# Reading an antibody interface on a DUF2442 protein, substitution by substitution

The starting design was an antibody Fv modelled against a DUF2442 domain-containing protein from Alphaproteobacteria.

Target: MSISAESVRFDQDQMWVSLSDGRVLGVPLAWFPRLMGASQAEREAVEISAFGLHWEGLDEDVSVAGLLSGRGDAGGIGGEAA

Starting Fv: VH: EVQLVESGGGLVQPGGSLRLSCAASEFTFSLRKMSWVRQAPGKGLEWVSVIDRDGRTNYADSVKGRFTISRDNSKNTLYLQMNSLRAEDTGVYYCARVRWFRLLYWGQGTLVTVSS VL: DIQMTQSPSSLSASVGDRVTITCQASQDGGEPINWYQQKPGKAPKLLIFDNDKLETGVPSRFSASGSGTDFTFTISSLQPEDIATYYCHQEYNGRLTFGQGTRLEIK

Modelled complex:
């Protein structure tokens, strides 16, 4: 049975993801620069599924499995950098 | 409503180069993660490359070092520069808009044939 | 990288049959899979995402299940318009992987 996200809330520096197993995972917003730079209203405009969080306005995608394994900007590509 | 139109395919000799374009409309291109996916004749889908809104890229191992994905947000256009082409690069090349870890919108594809 | 292996590679079935296609990931990365339909001569179309959720407008005869490494796609009652090749797909750690595809024909 997979652990899934149920809700999320934000403070100044972190997002707090409530999980289906009862845990609350604290995630630094600094891992996700687009979230860090966003207003509270933009952060709260999040869509939640069992497997991820999506911000249509920011084009930010966060994997629940990524957060649990410690992959920060896992929705990013890890690009080759120019 | 989302429109993705690929162009630039054609016949090219092994070792040659080709640049594909994907014209995008009916969405805010500059804000969206985009991908190229190819399909050899009679074969399955193979992911080629992805680029996010910030210009970060990733590539399949089979094309890394030979292909370059890029975007020109002022023209709403995605590109794939293909160098050192090989026969196994032959196929239909699709551009697609990535949304929430899935390829929601696809173009109709452009054919690339690498043959002597 | 995670490899996606589909079975069978092709199959024939009669209208009204229940059709089952499987997809196996080489390891469990915790990410969900998606299923695409590609009709002959056309671009692929997303049918199912997040392992088992139907995309808007997709008929209810399509379903999917599974978790971990083993995933199943089902057509409960095959229709003539379901002739296509079906692909599973996963994004893991910024890389995208497709199964090799399953070609479905009507007897």
């Amino acid at each position: 049975m997979s652990i899934s996200a149920e809700s999320v809330r934000f403070d100044q520096d972190q997002m707090w993801v409530s999980l289906s197993d009862g845990r609350v995972l604290g995630v630094p917003l600094a891992w996700f620069p687009r979230l860090m730079g966003a207003s509270q209203a933009e952060r709260e405009a999040v869509e939640i599924s069992a497997f991820g969080l999506h911000w249509e306005g920011l084009d930010e995608d966060v994997s629940v499995a990524g957060l649990l394994s410690g992959r920060g900007d896992a929705g990013g590509i890890g690009g080759e950098a120019a | 409503e989302v429109q993705l139109v690929e162009s630039g395919g054609g016949l090219v000799q092994p070792g040659g180069s080709l640049r594909l374009s994907c014209a995008a409309s009916e969405f805010t291109f500059s804000l969206r993660k985009m991908s190229w996916v190819r399909q050899a004749p009679g074969k399955g889908l193979e992911w080629v490359s992805v680029i996010d809104r910030d210009g970060r890229t990733n590539y399949a191992d089979s094309v890394k070092g030979r292909f370059t994905i890029s975007r020109d947000n002022s023209k709403n256009t995605l590109y794939l520069q293909m160098n050192s082409l090989r026969a196994e690069d032959t196929g239909v090349y699709y551009c697609a808009r990535v949304r929430w870890f899935r390829l929601l919108y696809w173009g109709q594809g452009t054919l690339v044939t690498v043959s002597s | 990288d995670i490899q996606m292996t589909q079975s069978p590679s092709s199959l024939s079935a009669s209208v009204g049959d229940r059709v089952t296609i499987t997809c196996q990931a080489s390891q469990d990365g915790g990410e969900p899979i998606n299923w695409y339909q590609q009709k002959p001569g056309k671009a692929p179309k997303l049918l199912i995402f997040d392992n088992d959720k139907l995309e808007t407008g997709v008929p209810s005869r399509f379903s999917a299940s599974g978790s971990g490494t083993d995933f199943t796609f089902t057509i409960s009652s095959l229709q003539p318009e379901d002739i296509a090749t079906y692909y599973c797909h996963q994004e893991y750690n910024g890389r995208l992987t497709f199964g090799q595809g399953t070609r479905l024909e009507i007897k």

Binder residues carry H: or L: for the heavy or light chain, numbered sequentially rather than by an antibody scheme; unprefixed residues belong to the target.

CDR-H3 lay across the target's strands, with H:W100 near H54 and H:F101 on D61, V62 and S63. Arginines from CDR-H1 and CDR-H3 paired with E47, E56 and D59. CDR-H2 reached R34, D73 and I77, while the light chain met F51, S63 and R71.

All structures and outcomes here came from computer prediction, with no assay behind them. Each design was compared with the parent, meaning the best design up to that point.

## K to A at position H:33, R to L at position H:97

H:K33 hydrogen-bonded to D59 through its backbone, and H:R97 formed a salt bridge with E56. The predicted effect was strongly negative, and no reliable pose emerged. Removing two positive charges beside an acidic loop was a plausible cause, though their shares could not be separated.

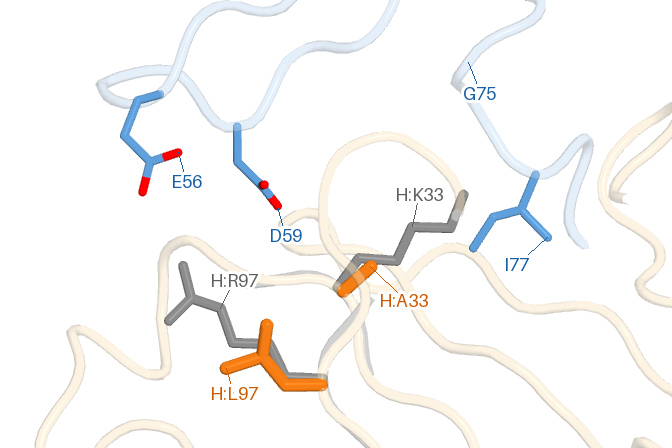
Alanine at H:33 and leucine at H:97, overlaid on the parent's pose near E56 and D59, with old side chains gray, new ones orange and target residues blue. Here and below, any dashes link polar atoms that lie close in one sampled model; only those that persist from model to model count as bonds in the text.

## D to V at position L:50

L:D50, in CDR-L2, rested against F51. This design underperformed badly in silico and could not be placed confidently. Valine might seem a natural partner for a phenyl ring, but its branched shape or lack of charge may have disturbed the site.

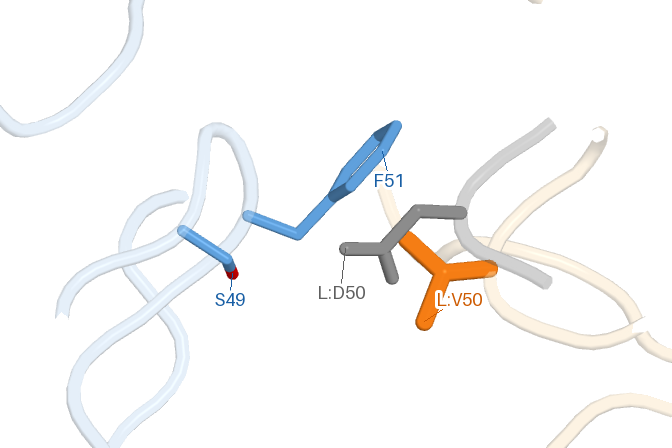
D to V at position L:50, beside S49 and F51.

## K to L at position H:33

This time the CDR-H1 lysine, with its backbone bond to D59, changed alone. The substitution was predicted to impair binding. Leucine kept that bond and packed on I77, but the salt bridges from H:R32 to D59 and H:R99 to E47 disappeared. Positive charge here probably mattered more than extra hydrophobic contact.

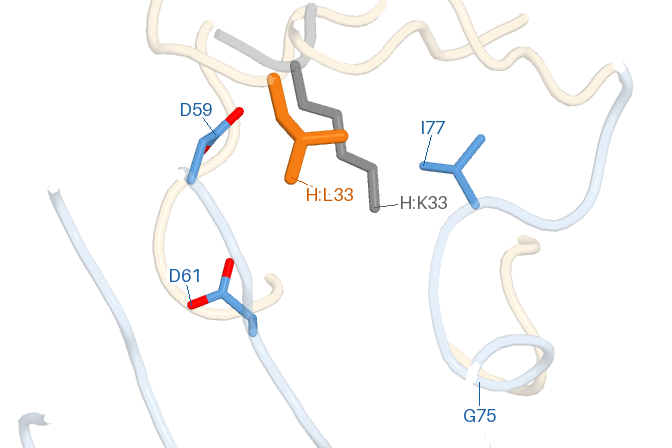
K to L at position H:33, near D59, D61 and I77.

## R to E at position H:53, N to A at position L:51

H:R53 lay against R34, despite their like charges, and hydrogen-bonded to the L58 backbone; L:N51 grazed F51. The pair was expected to reduce affinity. The pose shifted: alanine packed on F51, glutamate hardly reached R34, and CDR-H1 lost bonds to E56 and D59. The arginine's contacts may have outweighed its repulsion.

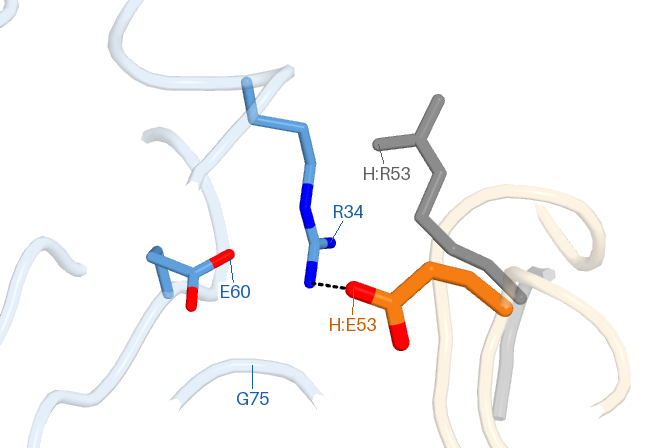
R to E at position H:53 near R34 and E60, with the parent overlaid on the new pose.

## T to I at position H:57, W to F at position H:100

H:T57 only brushed I77, whereas H:W100 covered E47, I48, S49, L53 and H54. This design outperformed the parent in silico and replaced it. Phenylalanine gave up I48 but reached G52 and D61, adding a backbone hydrogen bond to the latter; isoleucine merely grazed E80. The smaller ring may have seated better on the strands, although neither substitution was tested alone.

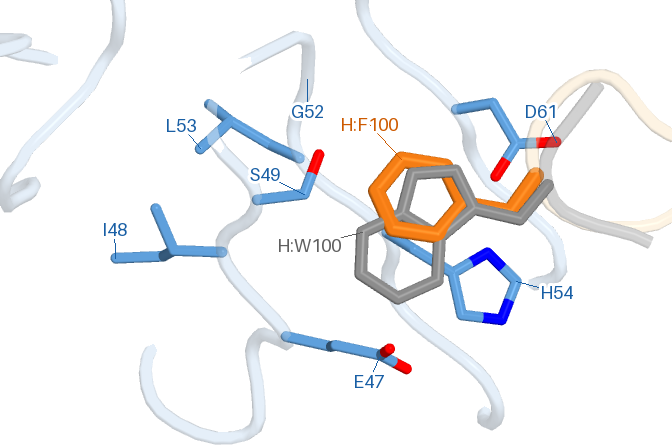
W to F at position H:100, among E47, S49, G52, H54 and D61.

## I to L at position H:57, P to F at position L:32

H:I57 skimmed E80, and L:P32 in CDR-L1 sat on F51. Predicted binding fell sharply, leaving no trustworthy pose. Swapping a compact, rigid proline for a bulky ring looked the likelier cause, but the pairing left that open.

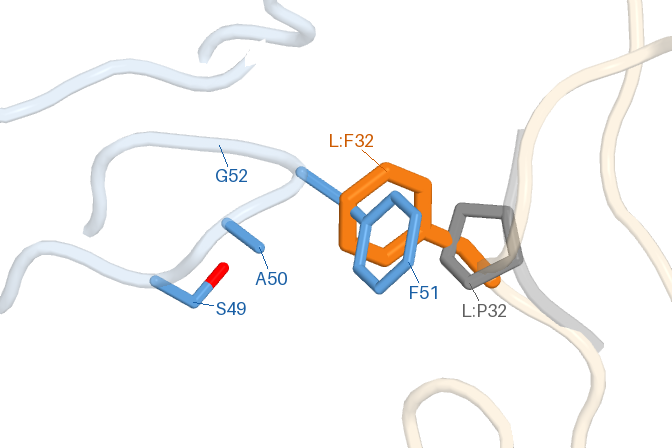
P to F at position L:32, overlaid on the parent's pose near F51.

## Y to P at position H:59, Y to N at position L:92

H:Y59 had no stable target contact, while L:Y92 packed on R71. The predicted effect was negative. Neither new residue engaged the target, and H:R99 lost E47 and H54. Asparagine may have been too short for R71, or proline may have distorted the strand following the CDR-H2 loop.

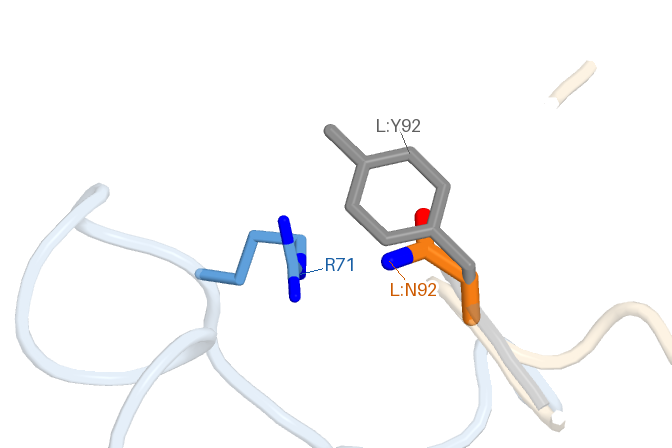
Y to N at position L:92, beside R71.

## P to H at position L:32

Here the proline against F51 was the only residue changed. The substitution was predicted to impair binding severely, and the complex had no dependable pose. Proline's shape, or its restraint on the loop backbone, therefore seemed important in itself.

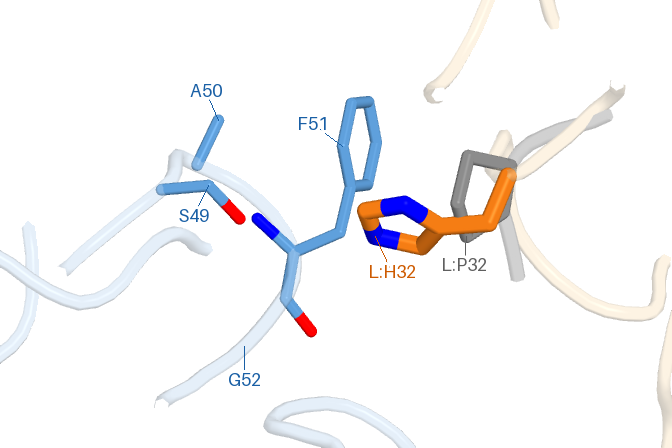
P to H at position L:32, overlaid on the parent's pose near S49 and F51.

## E to M at position L:31

L:E31 hydrogen-bonded to S63 and formed a salt bridge with R71. Methionine was expected to enhance affinity, and this design became the parent. The new side chain packed on S63 and A65. Elsewhere, H:R97 gained a salt bridge to D59 while H:R32 lost both of its own. A flexible nonpolar chain apparently suited this patch better than a charge, which is costly to strip of water.

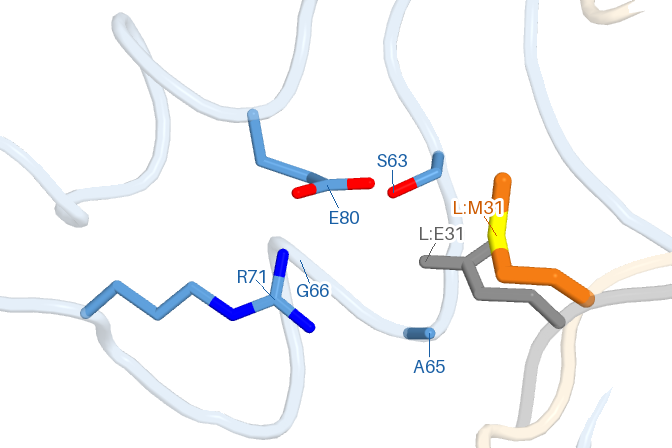
E to M at position L:31, near S63, A65 and R71.

## V to F at position H:98, G to M at position L:29

Both residues were marginal, H:V98 brushing D59 and L:G29 brushing A65. The design underperformed in silico. Neither larger side chain found a firm contact, and H:R97, H:R99 and H:F100 each lost an interaction. Added bulk may have unsettled CDR-H3.

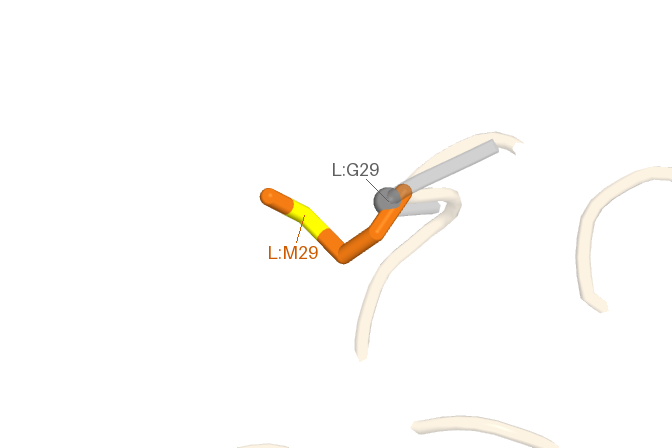
G to M at position L:29, with no target residue close enough to draw.

## R to Q at position H:53, P to Y at position L:32

In this parent H:R53 packed on R34 and D59, and L:P32 still met F51. The predicted effect was heavily negative, with no credible pose. Losing the proline could have been enough, so this said little about glutamine.

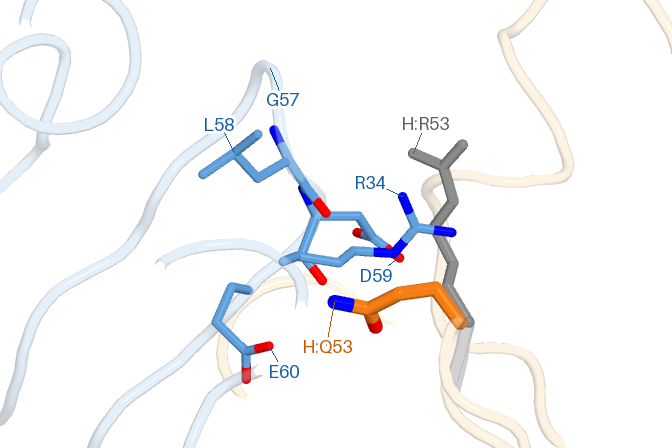
R to Q at position H:53, overlaid on the parent's pose near R34, L58 and D59.

## R to L at position H:99, F to M at position H:100

H:R99 bridged E47 and E56 and lay on H54, while H:F100 spanned the neighbouring strand surface. The pair was expected to reduce affinity greatly. Leucine retained only H54, and methionine only H54 and D61. Losing both the salt bridges and the ring's broad footprint probably explained the drop.

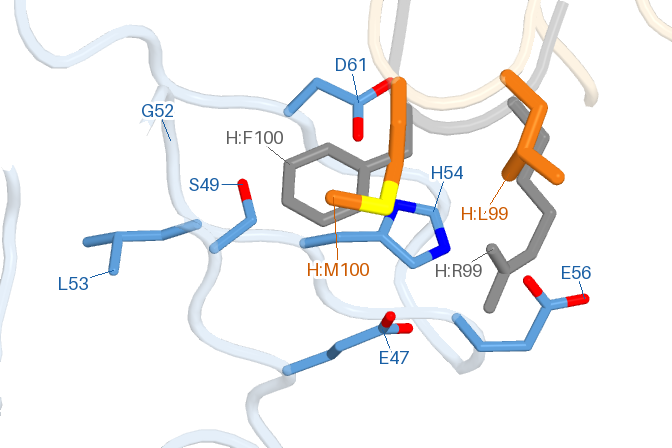
Leucine at H:99 and methionine at H:100, near E47, H54, E56 and D61.

## F to L at position H:101, P to S at position L:32

H:F101 packed on F51, D61 and S63, and L:P32 also touched F51. This design fell far below the parent in silico, and its pose was uncertain. Small serine accompanied the same collapse as the larger replacements, consistent with a need for proline's rigidity, though losing the H:101 ring may have contributed.

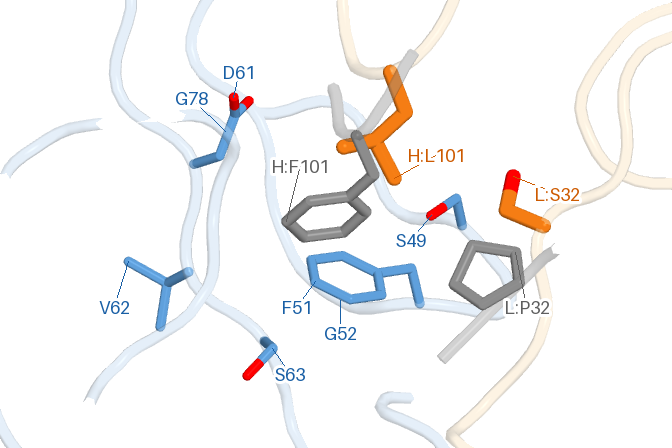
Leucine at H:101 and serine at L:32, near F51, D61 and S63.

## G to N at position L:29, E to Y at position L:91

L:G29 grazed A65, and L:E91 in CDR-L3 had no persistent target contact. The pair was predicted to improve binding and was carried forward. Asparagine only brushed A65, and tyrosine I77, so direct contacts explained little. However, H:R32 regained salt bridges to E56 and D59, and H:K33 gained one to D61, although H:R97 lost D59. Removing a negative charge near an acidic target may have helped.

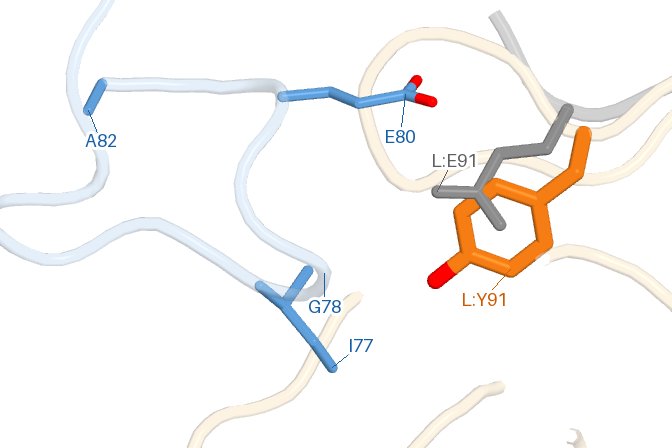
E to Y at position L:91, near I77 and E80.

## I to V at position L:33

L:I33, in CDR-L1, did not engage the target. The predicted effect was neutral, and the parent stayed. Valine made no steady contact either, as might be expected for a conservative swap off the binding surface.

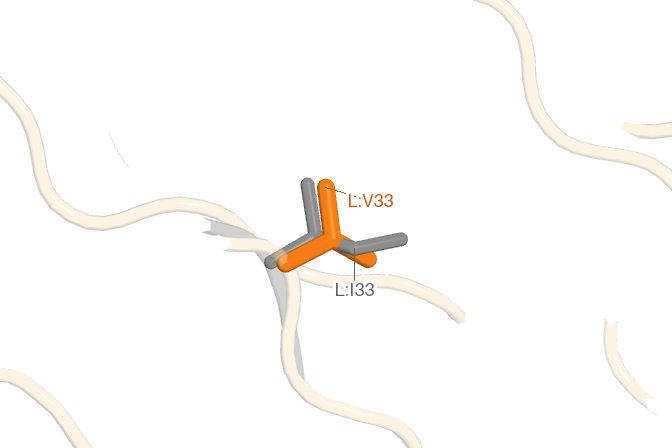
I to V at position L:33, with no target residue within drawing range.

## N to L at position H:58, I to V at position L:33

H:N58 lightly touched I77, and L:I33 touched nothing consistently. This design roughly matched the parent in silico and was not kept. Leucine packed on I77, but H:F101 lost V62 and L:M31 lost A65, perhaps cancelling the gain.

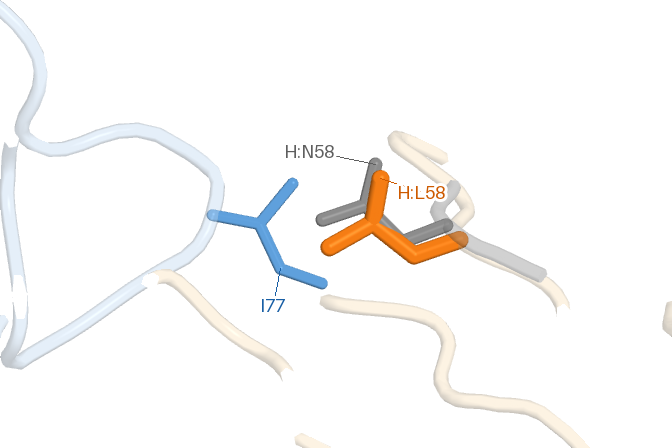
N to L at position H:58, beside I77.

## The resulting Fv

The best design carried H:I57, H:F100, L:N29, L:M31 and L:Y91. It far outperformed the start in silico, with a confidently modelled interface.

Final Fv: VH: EVQLVESGGGLVQPGGSLRLSCAASEFTFSLRKMSWVRQAPGKGLEWVSVIDRDGRINYADSVKGRFTISRDNSKNTLYLQMNSLRAEDTGVYYCARVRFFRLLYWGQGTLVTVSS VL: DIQMTQSPSSLSASVGDRVTITCQASQDNGMPINWYQQKPGKAPKLLIFDNDKLETGVPSRFSASGSGTDFTFTISSLQPEDIATYYCHQYYNGRLTFGQGTRLEIK

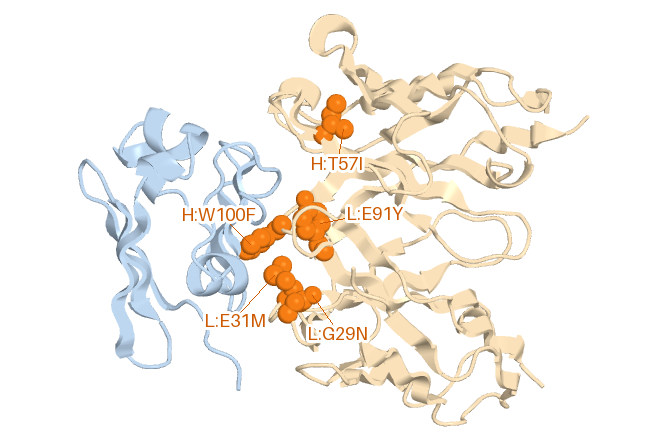
The final complex, with the target pale blue, the binder pale orange and side chains differing from the start as orange spheres.

## What this target wants

The predictions favored positive side chains at H:32, H:33, H:97 and H:99, facing E47, E56, D59 and D61, though only H:33 was probed alone. They also favored aromatic rings on the strands, with phenylalanine at H:100 and H:101, and arginine at H:53, all on evidence from paired substitutions.

On the light chain, the clearest predicted preferences were proline at L:32 and aspartate at L:50 against F51, and methionine over glutamate at L:31 against S63 and A65. Tyrosines at L:91 and L:92 had weaker support.

The models argued against replacing that proline, trading the basic residues for hydrophobic ones, or counting on extra packing at I77, which brought no predicted gain from either H:33 or H:58.